Researcher: The target is a lipocalin family protein from a Phycisphaerales bacterium: MSVRSRIQNRCSEFGALKKQIRMASRVSLVACIAAVSGCGAFYPPLSTVEKVDIDRYTGRWFEIARYPNSFETGCVGVTADYALRDDGRVSVTNTCVEGDLDGEVRTIEGVARVTDSATNAKLAVSFFFPFEGDYWILELGDDYEYAVVGEPSRTFLWILSRESTLDESILEGIKSRLPDLQYDPERLEMVPQNTDQ

The starting nanobody, numbered sequentially along its chain, is: QVQLVESGGGLVRPGGSLRLSCAASGSIFSRYLFGWYRQAPGKQRELVARIIDERNIYYADSVKGRFTISRDNAKNAVYLQMNSLKPEDTAVYYCNALGFWRNDDNYWGQGTQVTVSS

Here is the predicted structure of the unmutated complex.
């Protein structure tokens, strides 16, 4: 059974968990580390950008790099297309090319909602009812030319660009800052893209 | 391509238990979400439980706490443990495999009848 399973369930029992952590804080350093992952207790709060103009954030993004995840296994040429809906939510279309850039094109559609109206930097994305995933904009270029997206558990990470390539100096800068957010840049895998566009 | 075969349905008294099994065949079992749906006479098919992995499981409110979905990738099998059964749980239960990407096929089993009656 995974230690991280049902993180949401453990958060709903917040009071009981918090009480046990306080009682064991001096004696069980290792146990405290193991017991609190997933509610943000193993990780400090994750900071996002201070403000996002959602209209400006829409359009196409190319996935330059990612933490490996089971949803994108074998995917290259990955893009995400965002558009505002009449109801204020954001439509999401993710496209993947399977295997190599000549492979079969796969698409998935979802809907995102802003969960923090003060910043617009935190969203919840749904592809399959009823599952939602956190989508937190951690970095955003001044001209919206790149974005770094993650979530509080540091399980997922994406580096996005408006172009199919990203300036190497920008990419290295992003990587150098990831440890400050408790992300490991060595886990990133680069995503092949069609640069003839 | 995936084929789904359900088993474990039957007649049970209120408060009883049943375990449904869904044997999946074909490659790429790990690229699918699995779910159990049910359809009572005269009603629309409804989602009962869905599983991506051990950390991403959904239950309908009407079955939460009584039903447990699980999957065993080594055996290519999906299960629904149904405890504390009620007459309202009477339905045909269907196993569903949903491909992650839109272009992937969706698969349904033929269904297994569950009847909860005194």
């Amino acid at each position: 059974m995974s230690v991280r399973s049902r993180i949401q369930n453990r958060c709903s029992e917040f009071g009981a968990l918090k009480k046990q952590i306080r009682m064991a804080s001096r004696v069980s350093l290792v146990a405290c580390i193991a017991a609190v992952s997933g509610c943000g207790a193993f990780y400090p709060p994750l900071s996002t950008v201070e403000k996002v103009d959602i209209d400006r954030y829409t359009g196409r993004w190319f996935e330059i790099a990612r933490y490996p995840n089971s949803f994108e296994t074998g995917c290259v040429g990955v893009t995400a297309d965002y558009a505002l809906r009449d109801d204020g939510r954001v439509s999401v279309t993710n496209t993947c090319v399977e295997g190599d850039l000549d492979g079969e094109v796969r698409t998935i559609e979802g809907v995102a909602r802003v969960t923090d109206s003060a910043t617009n930097a935190k969203l919840a994305v749904s592809f399959f009812f009823p599952f939602e995933g956190d989508y937190w904009i951690l970095e955003l270029g001044d001209d919206y030319e790149y974005a770094v997206v993650g979530e509080p558990s540091r399980t997922f990470l994406w580096i996005l660009s408006r172009e199919s390539t990203l300036d190497e100096s920008i990419l290295e800068g992003i990587k150098s800052r990831l440890p400050d957010l408790q992300y490991d840049p060595e886990r990133l895998e680069m995503v092949p893209q069609n640069t003839d566009q | 391509q995936v084929q789904l075969v359900e088993s474990g349905g039957g007649l049970v008294r209120p408060g009883g238990s049943l375990r449904l099994s869904c044997a999946a065949s074909g490659s790429i079992f790990s690229r699918y979400l699995f779910g159990w749906y049910r359809q009572a006479p005269g009603k629309q098919r409804e989602l009962v439980a869905r599983i991506i992995d051990e950390r991403n499981i959904y239950y309908a409110d009407s079955v939460k706490g009584r039903f447990t979905i699980s999957r065993d990738n080594a055996k290519n099998a999906v299960y629904l443990q149904m405890n504390s059964l009620k007459p309202e749980d009477t339905a045909v239960y269907y196993c569903n495999a949903l491909g992650f990407w839109r272009n992937d096929d969706n698969y349904w089993g033929q269904g297994t009848q569950v009847t909860v009656s005194s």

Modeller: All structures and effects on binding here are computed predictions, not measurements.

Researcher: How does swapping F to L at position 100, in CDR3, change binding?

Modeller: It boosts predicted binding, and this mutant becomes the incumbent. Leucine still rests against the target's F71 and F128 but lets go of I108. The pose shifts: binder D53 gains a hydrogen bond to target S70, and W101 replaces R102 in pairing with the target's T107 backbone. The smaller side chain may let the loop settle better.

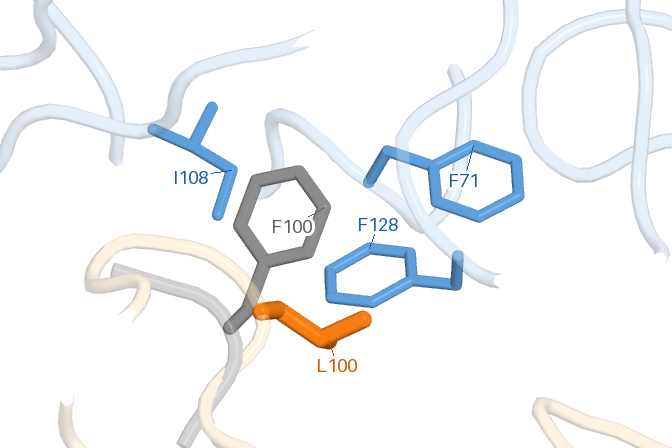
F to L at position 100 beside target F71, I108 and F128, with the old side chain gray, the new orange and the target blue. These views use one predicted model apiece and draw its polar contacts as dashes; some don't hold up in repeat predictions, and the text doesn't count them.

Researcher: How does I to F at 57, Y to K at 58 and L to I at 100 stack up against the incumbent?

Modeller: Behind it, as modelled. In CDR2, position 57 still only grazes target F131, and K58 keeps tyrosine's contacts with P130 and F131. Isoleucine, branched nearer the backbone, loses target F71, and binder D53 loses its hydrogen bond. Those losses may matter, but no swap is isolated.

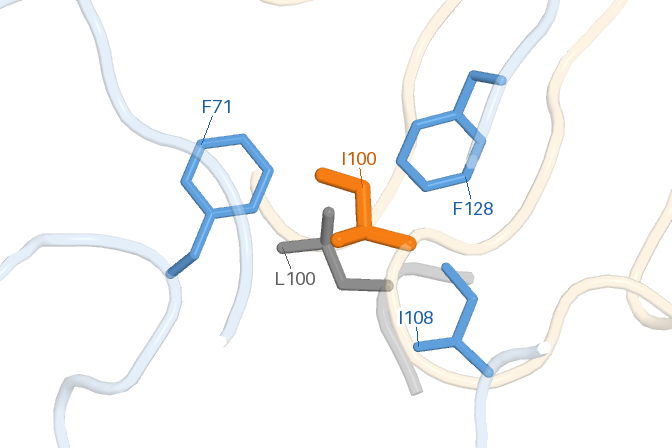
L to I at position 100, with target F71, I108 and F128.

Researcher: Might R to L at 31, N to Y at 56 and L to K at 98 bind more poorly?

Modeller: No, predicted binding is similar, so the incumbent stays. Position 31, in CDR1, gives up a salt bridge to target E98 but also sheds a like charge near R106. Y56 leans on the target's F71, F131 and F156, and K98 sits closer against F128. Gains and losses may cancel.

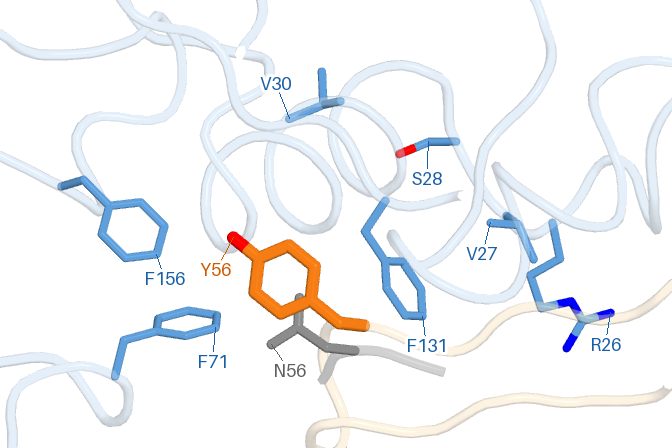
N to Y at position 56, with target residues including F71, F131 and F156.

Researcher: What is the verdict on R to T at 31, D to L at 53, Y to T at 58 and L to A at 98?

Modeller: Strongly unfavourable: the prediction finds no reliable binding arrangement. The swaps remove the groups that bridged to target E98, hydrogen-bonded to S70 and covered P130 and F131. Together that may be too much to lose.

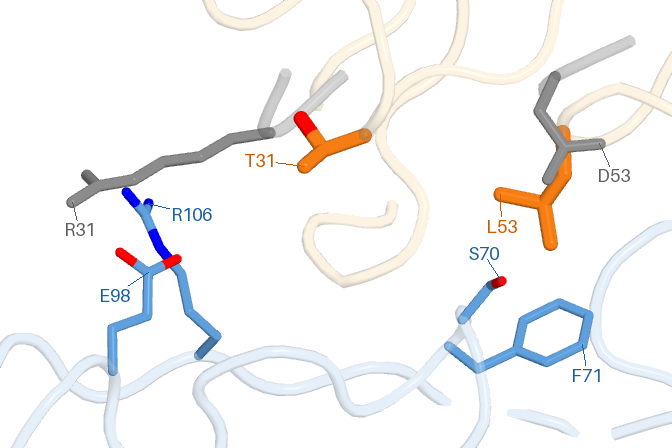
R to T at 31 and D to L at 53, with target S70, F71, E98 and R106.

Researcher: How would R to Y at 55, Y to R at 58 and D to E at 105 change the interaction?

Modeller: They are predicted to weaken it greatly. Position 55 makes no lasting contact either way, R58 still meets target P130 and F131, and E105 gains a salt bridge to R106, while binder N103 leaves target E109. The contacts hardly explain the drop, though a charge may suit that nonpolar patch less than tyrosine does.

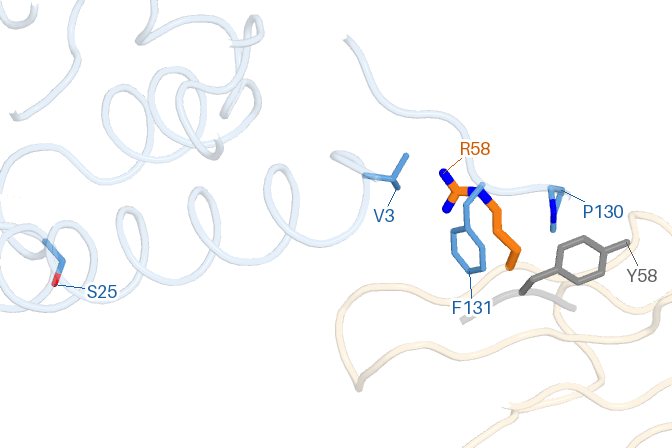
Y to R at position 58, with target residues including P130 and F131.

Researcher: Would L to Q at 98, W to Q at 101 and N to G at 103 leave binding unaffected?

Modeller: No, predicted binding rises, and all three swaps enter the incumbent. Tryptophan spread across target C75, C96, R106 and I108. Glutamine covers less, but its amide can donate and accept hydrogen bonds, and it bonds to R106 and the backbone of F71 and T73. G103 takes over the backbone pairing with target T107, Q98 nestles against F128, and binder R102 bridges to target E104, although D53 releases S70.

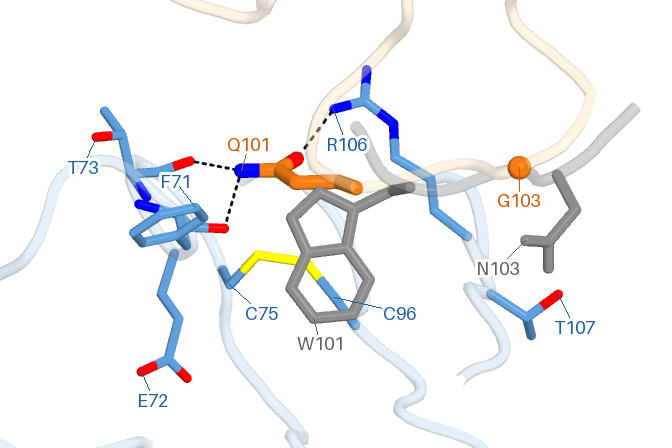
W to Q at 101 and N to G at 103, with target residues including F71, T73, R106 and T107.

Researcher: What do R to N at 55, Q to W at 101 and D to E at 105 do to binding?

Modeller: They erode it sharply in the prediction. Positions 55 and 105 stay out of steady contact. W101 lies on target R106, T107 and I108 without glutamine's hydrogen bonds, while binder R31 loses target E98 and L100 loses F71. The ring seems the likeliest cause.

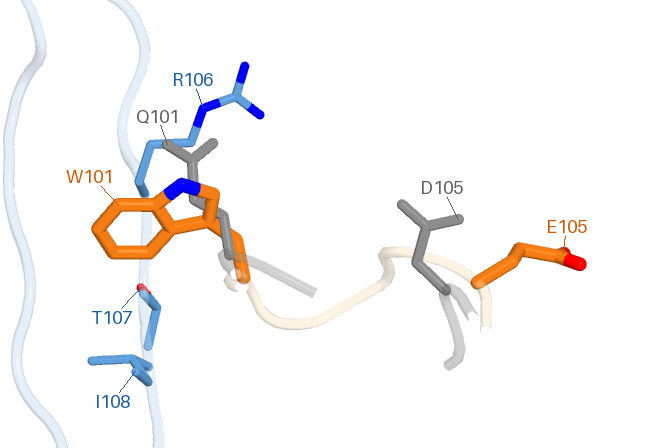
Q to W at 101 and D to E at 105 near target R106, T107 and I108, with the old binder laid onto the new pose.

Researcher: How does I to F at position 52 compare with the incumbent?

Modeller: Far behind it in predicted binding, with no dependable pose. Isoleucine fits against the target's F71 and F131. Phenylalanine is also hydrophobic, so its larger, rigid ring is probably the problem.

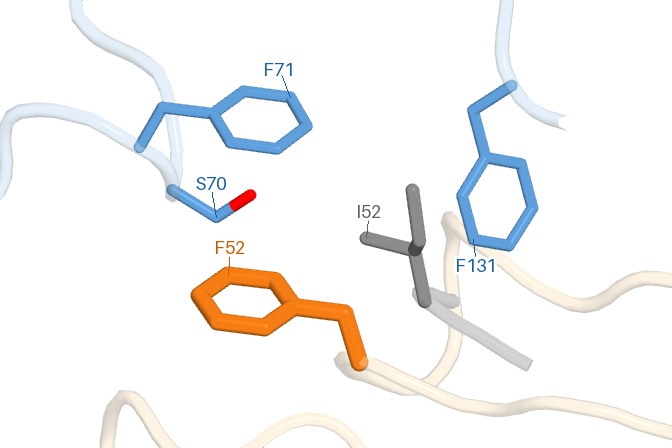
I to F at position 52, with target S70, F71 and F131.

Researcher: Might L to F at 33, R to F at 55 and Q to F at 98 bind more poorly?

Modeller: Yes, much poorer binding is expected, and no convincing complex forms. Binder L33 and Q98 both touched target F128, so rings at both may crowd it. Position 55 had no stable contact to lose.

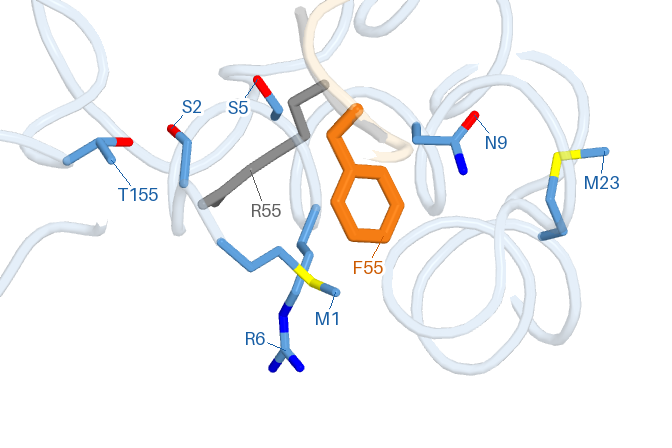
R to F at position 55, with target residues including M23 and T155.

Researcher: What about R to I at 50, G to V at 99, Q to D at 101 and R to D at 102?

Modeller: Very unfavourable as predicted, with the binder's placement left uncertain. Isoleucine cannot make R50's hydrogen bond to the target's F129 backbone. Aspartate lacks Q101's donor group and reverses the charge that paired with target E104. Valine adds bulk near F128. Any of these could contribute.

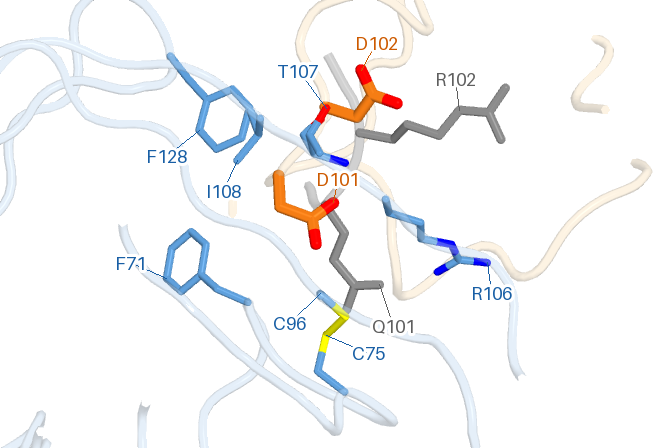
Q to D at 101 and R to D at 102, laid onto the earlier pose near target F71, C75 and R106.

Researcher: How would R to I at 50, I to Y at 52, N to W at 56 and I to L at 57 affect the interaction?

Modeller: They should weaken it severely; the prediction settles on no trustworthy pose. All four positions bordered target F131. A ring at 52 is already poorly tolerated alone, so tyrosine is a plausible cause, alongside the loss of R50's bonding group.

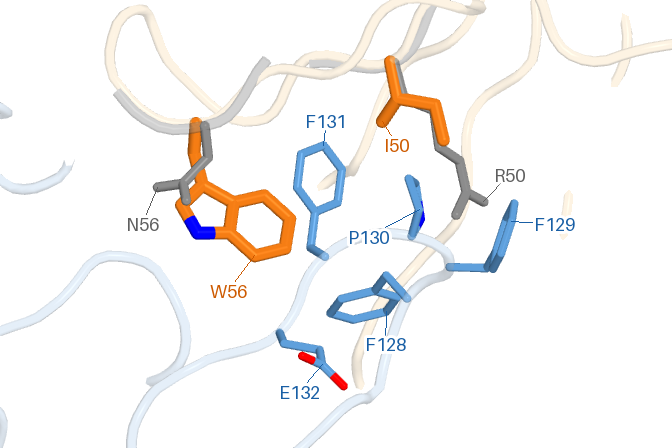
N to W at 56 and R to I at 50, laid onto the earlier pose beside target F128 through E132.

Researcher: Is binding unaffected by R to L at 55, N to Y at 56, Y to W at 58 and L to T at 100?

Modeller: No, predicted binding drops steeply. W58 keeps target P130 and F131, but Y56 trades F131 for F71, and the small, polar T100 loses F71. The pose moves, and binder Q101 loses its bonds to the target's F71 and T73 backbone, which may be the main cost.

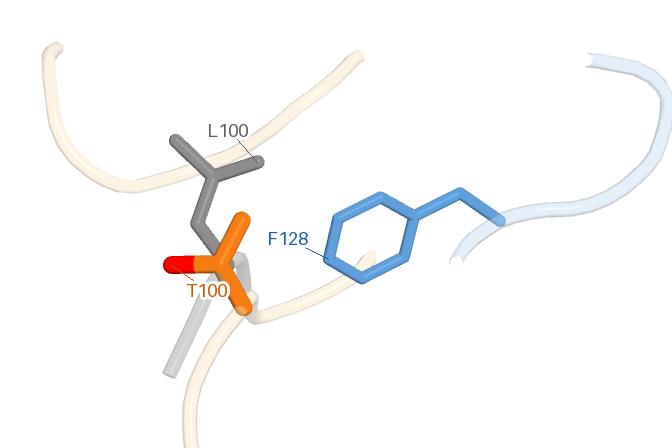
L to T at position 100 near target F128, with the old binder laid onto the new pose.

Researcher: What does Q to W at position 101 do alone?

Modeller: It greatly erodes predicted binding. Tryptophan touches more of the target, including N94 through C96, and keeps the F71 backbone bond. But the hydrogen bonds to T73 and R106 go, and it takes over from binder G103 in pairing with T107. Well-placed polar bonds apparently count for more here than surface covered.

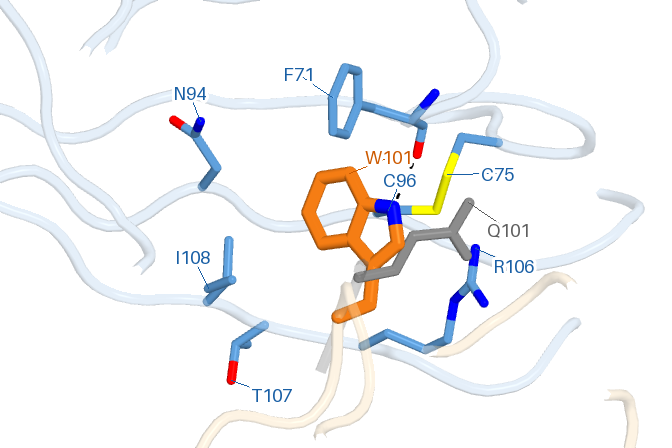
Q to W at position 101, with target residues including F71, C75, C96 and R106.

Researcher: Where does N to F at 56, G to D at 99, Q to W at 101 and G to P at 103 stand?

Modeller: Far behind the incumbent, as computed. F56 reaches target F71, F131 and F156, while D99 only brushes F128. W101 again forfeits the T73 and R106 bonds, and proline, with no backbone NH, loses the T107 pairing. Tryptophan alone could account for the fall, so this says little about the others.

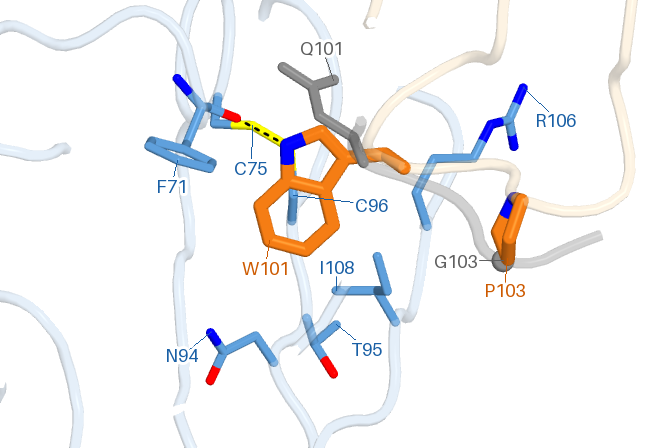
Q to W at 101 and G to P at 103, with target residues including F71, C75 and R106.

Researcher: Might I to K at 52, Y to W at 58 and G to Q at 103 bind more poorly?

Modeller: Yes, poorer binding is expected. K52 loses target F71, W58 slides from F131 to F129, and Q103 exchanges the T107 pairing for backbone bonds to E109 and F127. In the shifted pose, binder R31 loses target E98 and Q101 loses T73. The new contacts seem not to compensate.

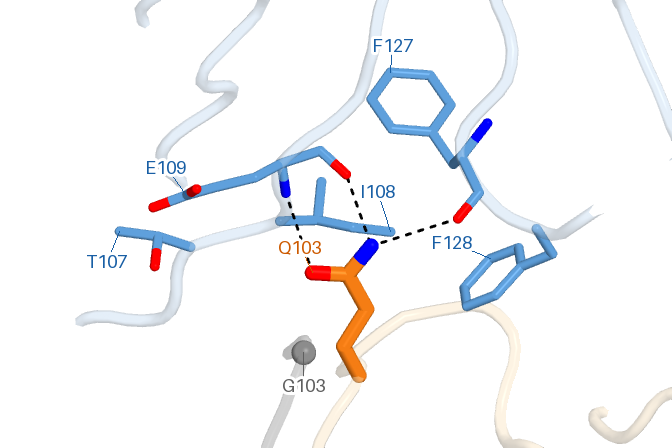
G to Q at position 103, with target T107, I108, E109, F127 and F128.

Researcher: What is the verdict on R to G at 55, N to F at 56, Y to H at 59 and G to H at 99?

Modeller: Favourable: predicted binding goes up, and this mutant becomes the incumbent. Asparagine touched only target F131, whereas F56 joins the aromatic cluster of F71, F131 and F156. H99 lies against R106 and hydrogen-bonds to it, and binder D53 regains target S70. Positions 55 and 59 make no lasting contact, so 56 and 99 are likelier contributors, though neither is isolated.

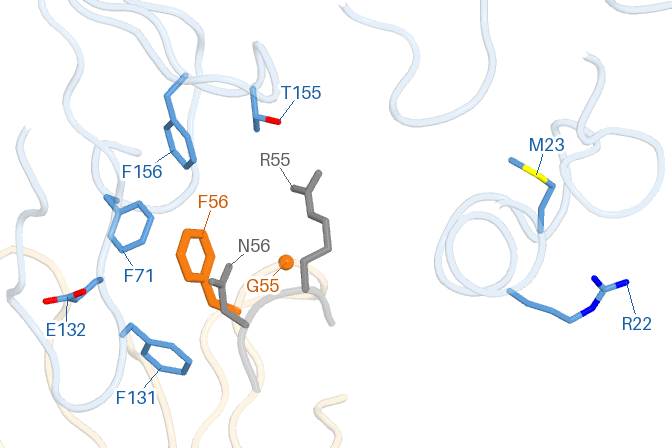
N to F at 56 and R to G at 55, with target residues including F71, F131 and F156.

Researcher: How would L to P at 100, R to F at 102 and G to N at 103 change the interaction?

Modeller: They are predicted to weaken it greatly. P100 loses target F128, and F102 gains nonpolar contact with C96 but cannot bridge to E104. N103 keeps the T107 pairing. The pose shifts and binder R31 loses target E98, perhaps because proline reshapes CDR3.

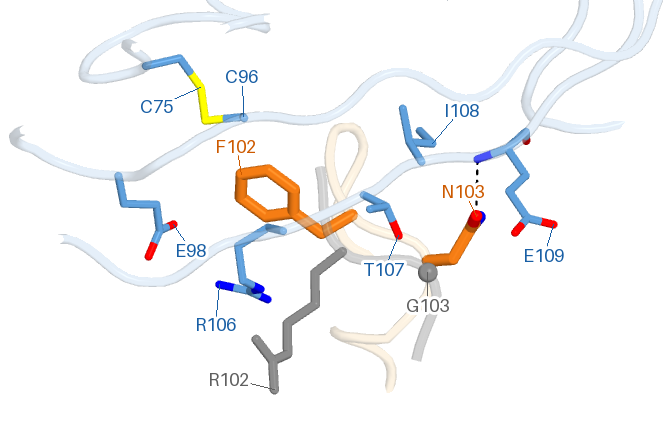
R to F at 102 and G to N at 103, with target residues including C96, E98, R106 and T107.

Researcher: Which design is best overall?

Modeller: The incumbent, carrying G55, F56, H59, Q98, H99, L100, Q101 and G103. It has a confidently modelled interface and is predicted to bind far better than the start: QVQLVESGGGLVRPGGSLRLSCAASGSIFSRYLFGWYRQAPGKQRELVARIIDEGFIYHADSVKGRFTISRDNAKNAVYLQMNSLKPEDTAVYYCNAQHLQRGDDNYWGQGTQVTVSS

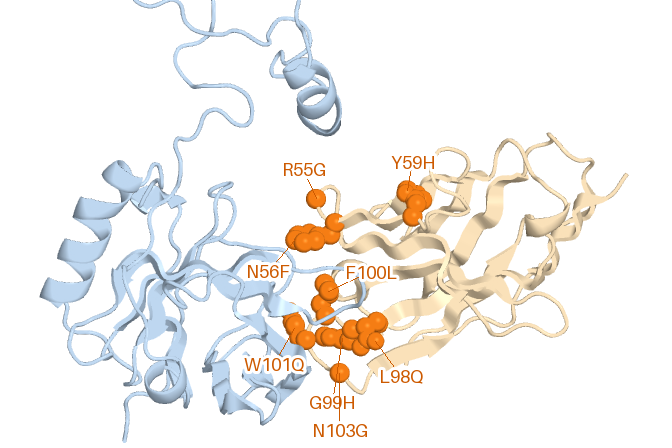
The final complex, target pale blue and binder pale orange, with side chains that differ from the start as orange spheres.

Researcher: What does this target want from a binder?

Modeller: The predictions favour well-fitted nonpolar side chains against its phenylalanine-rich loops: binder I52 and L100 against F71, L33 and L100 against F128, and F56 and Y58 around F131. Polar partners complete the interface: binder R50 for the F129 backbone, D53 for S70, H99 for R106, and R31 and R102 for the acidic E98 and E104. Binder Q101 bonds to the target's F71 and T73 backbone, while G103 pairs with T107.

Single swaps argue most clearly against phenylalanine at 52 and tryptophan at 101, and for leucine over phenylalanine at 100. Combined swaps suggest, less firmly, avoiding replacements for R50 or Y58, extra rings around target F128, and proline in CDR3.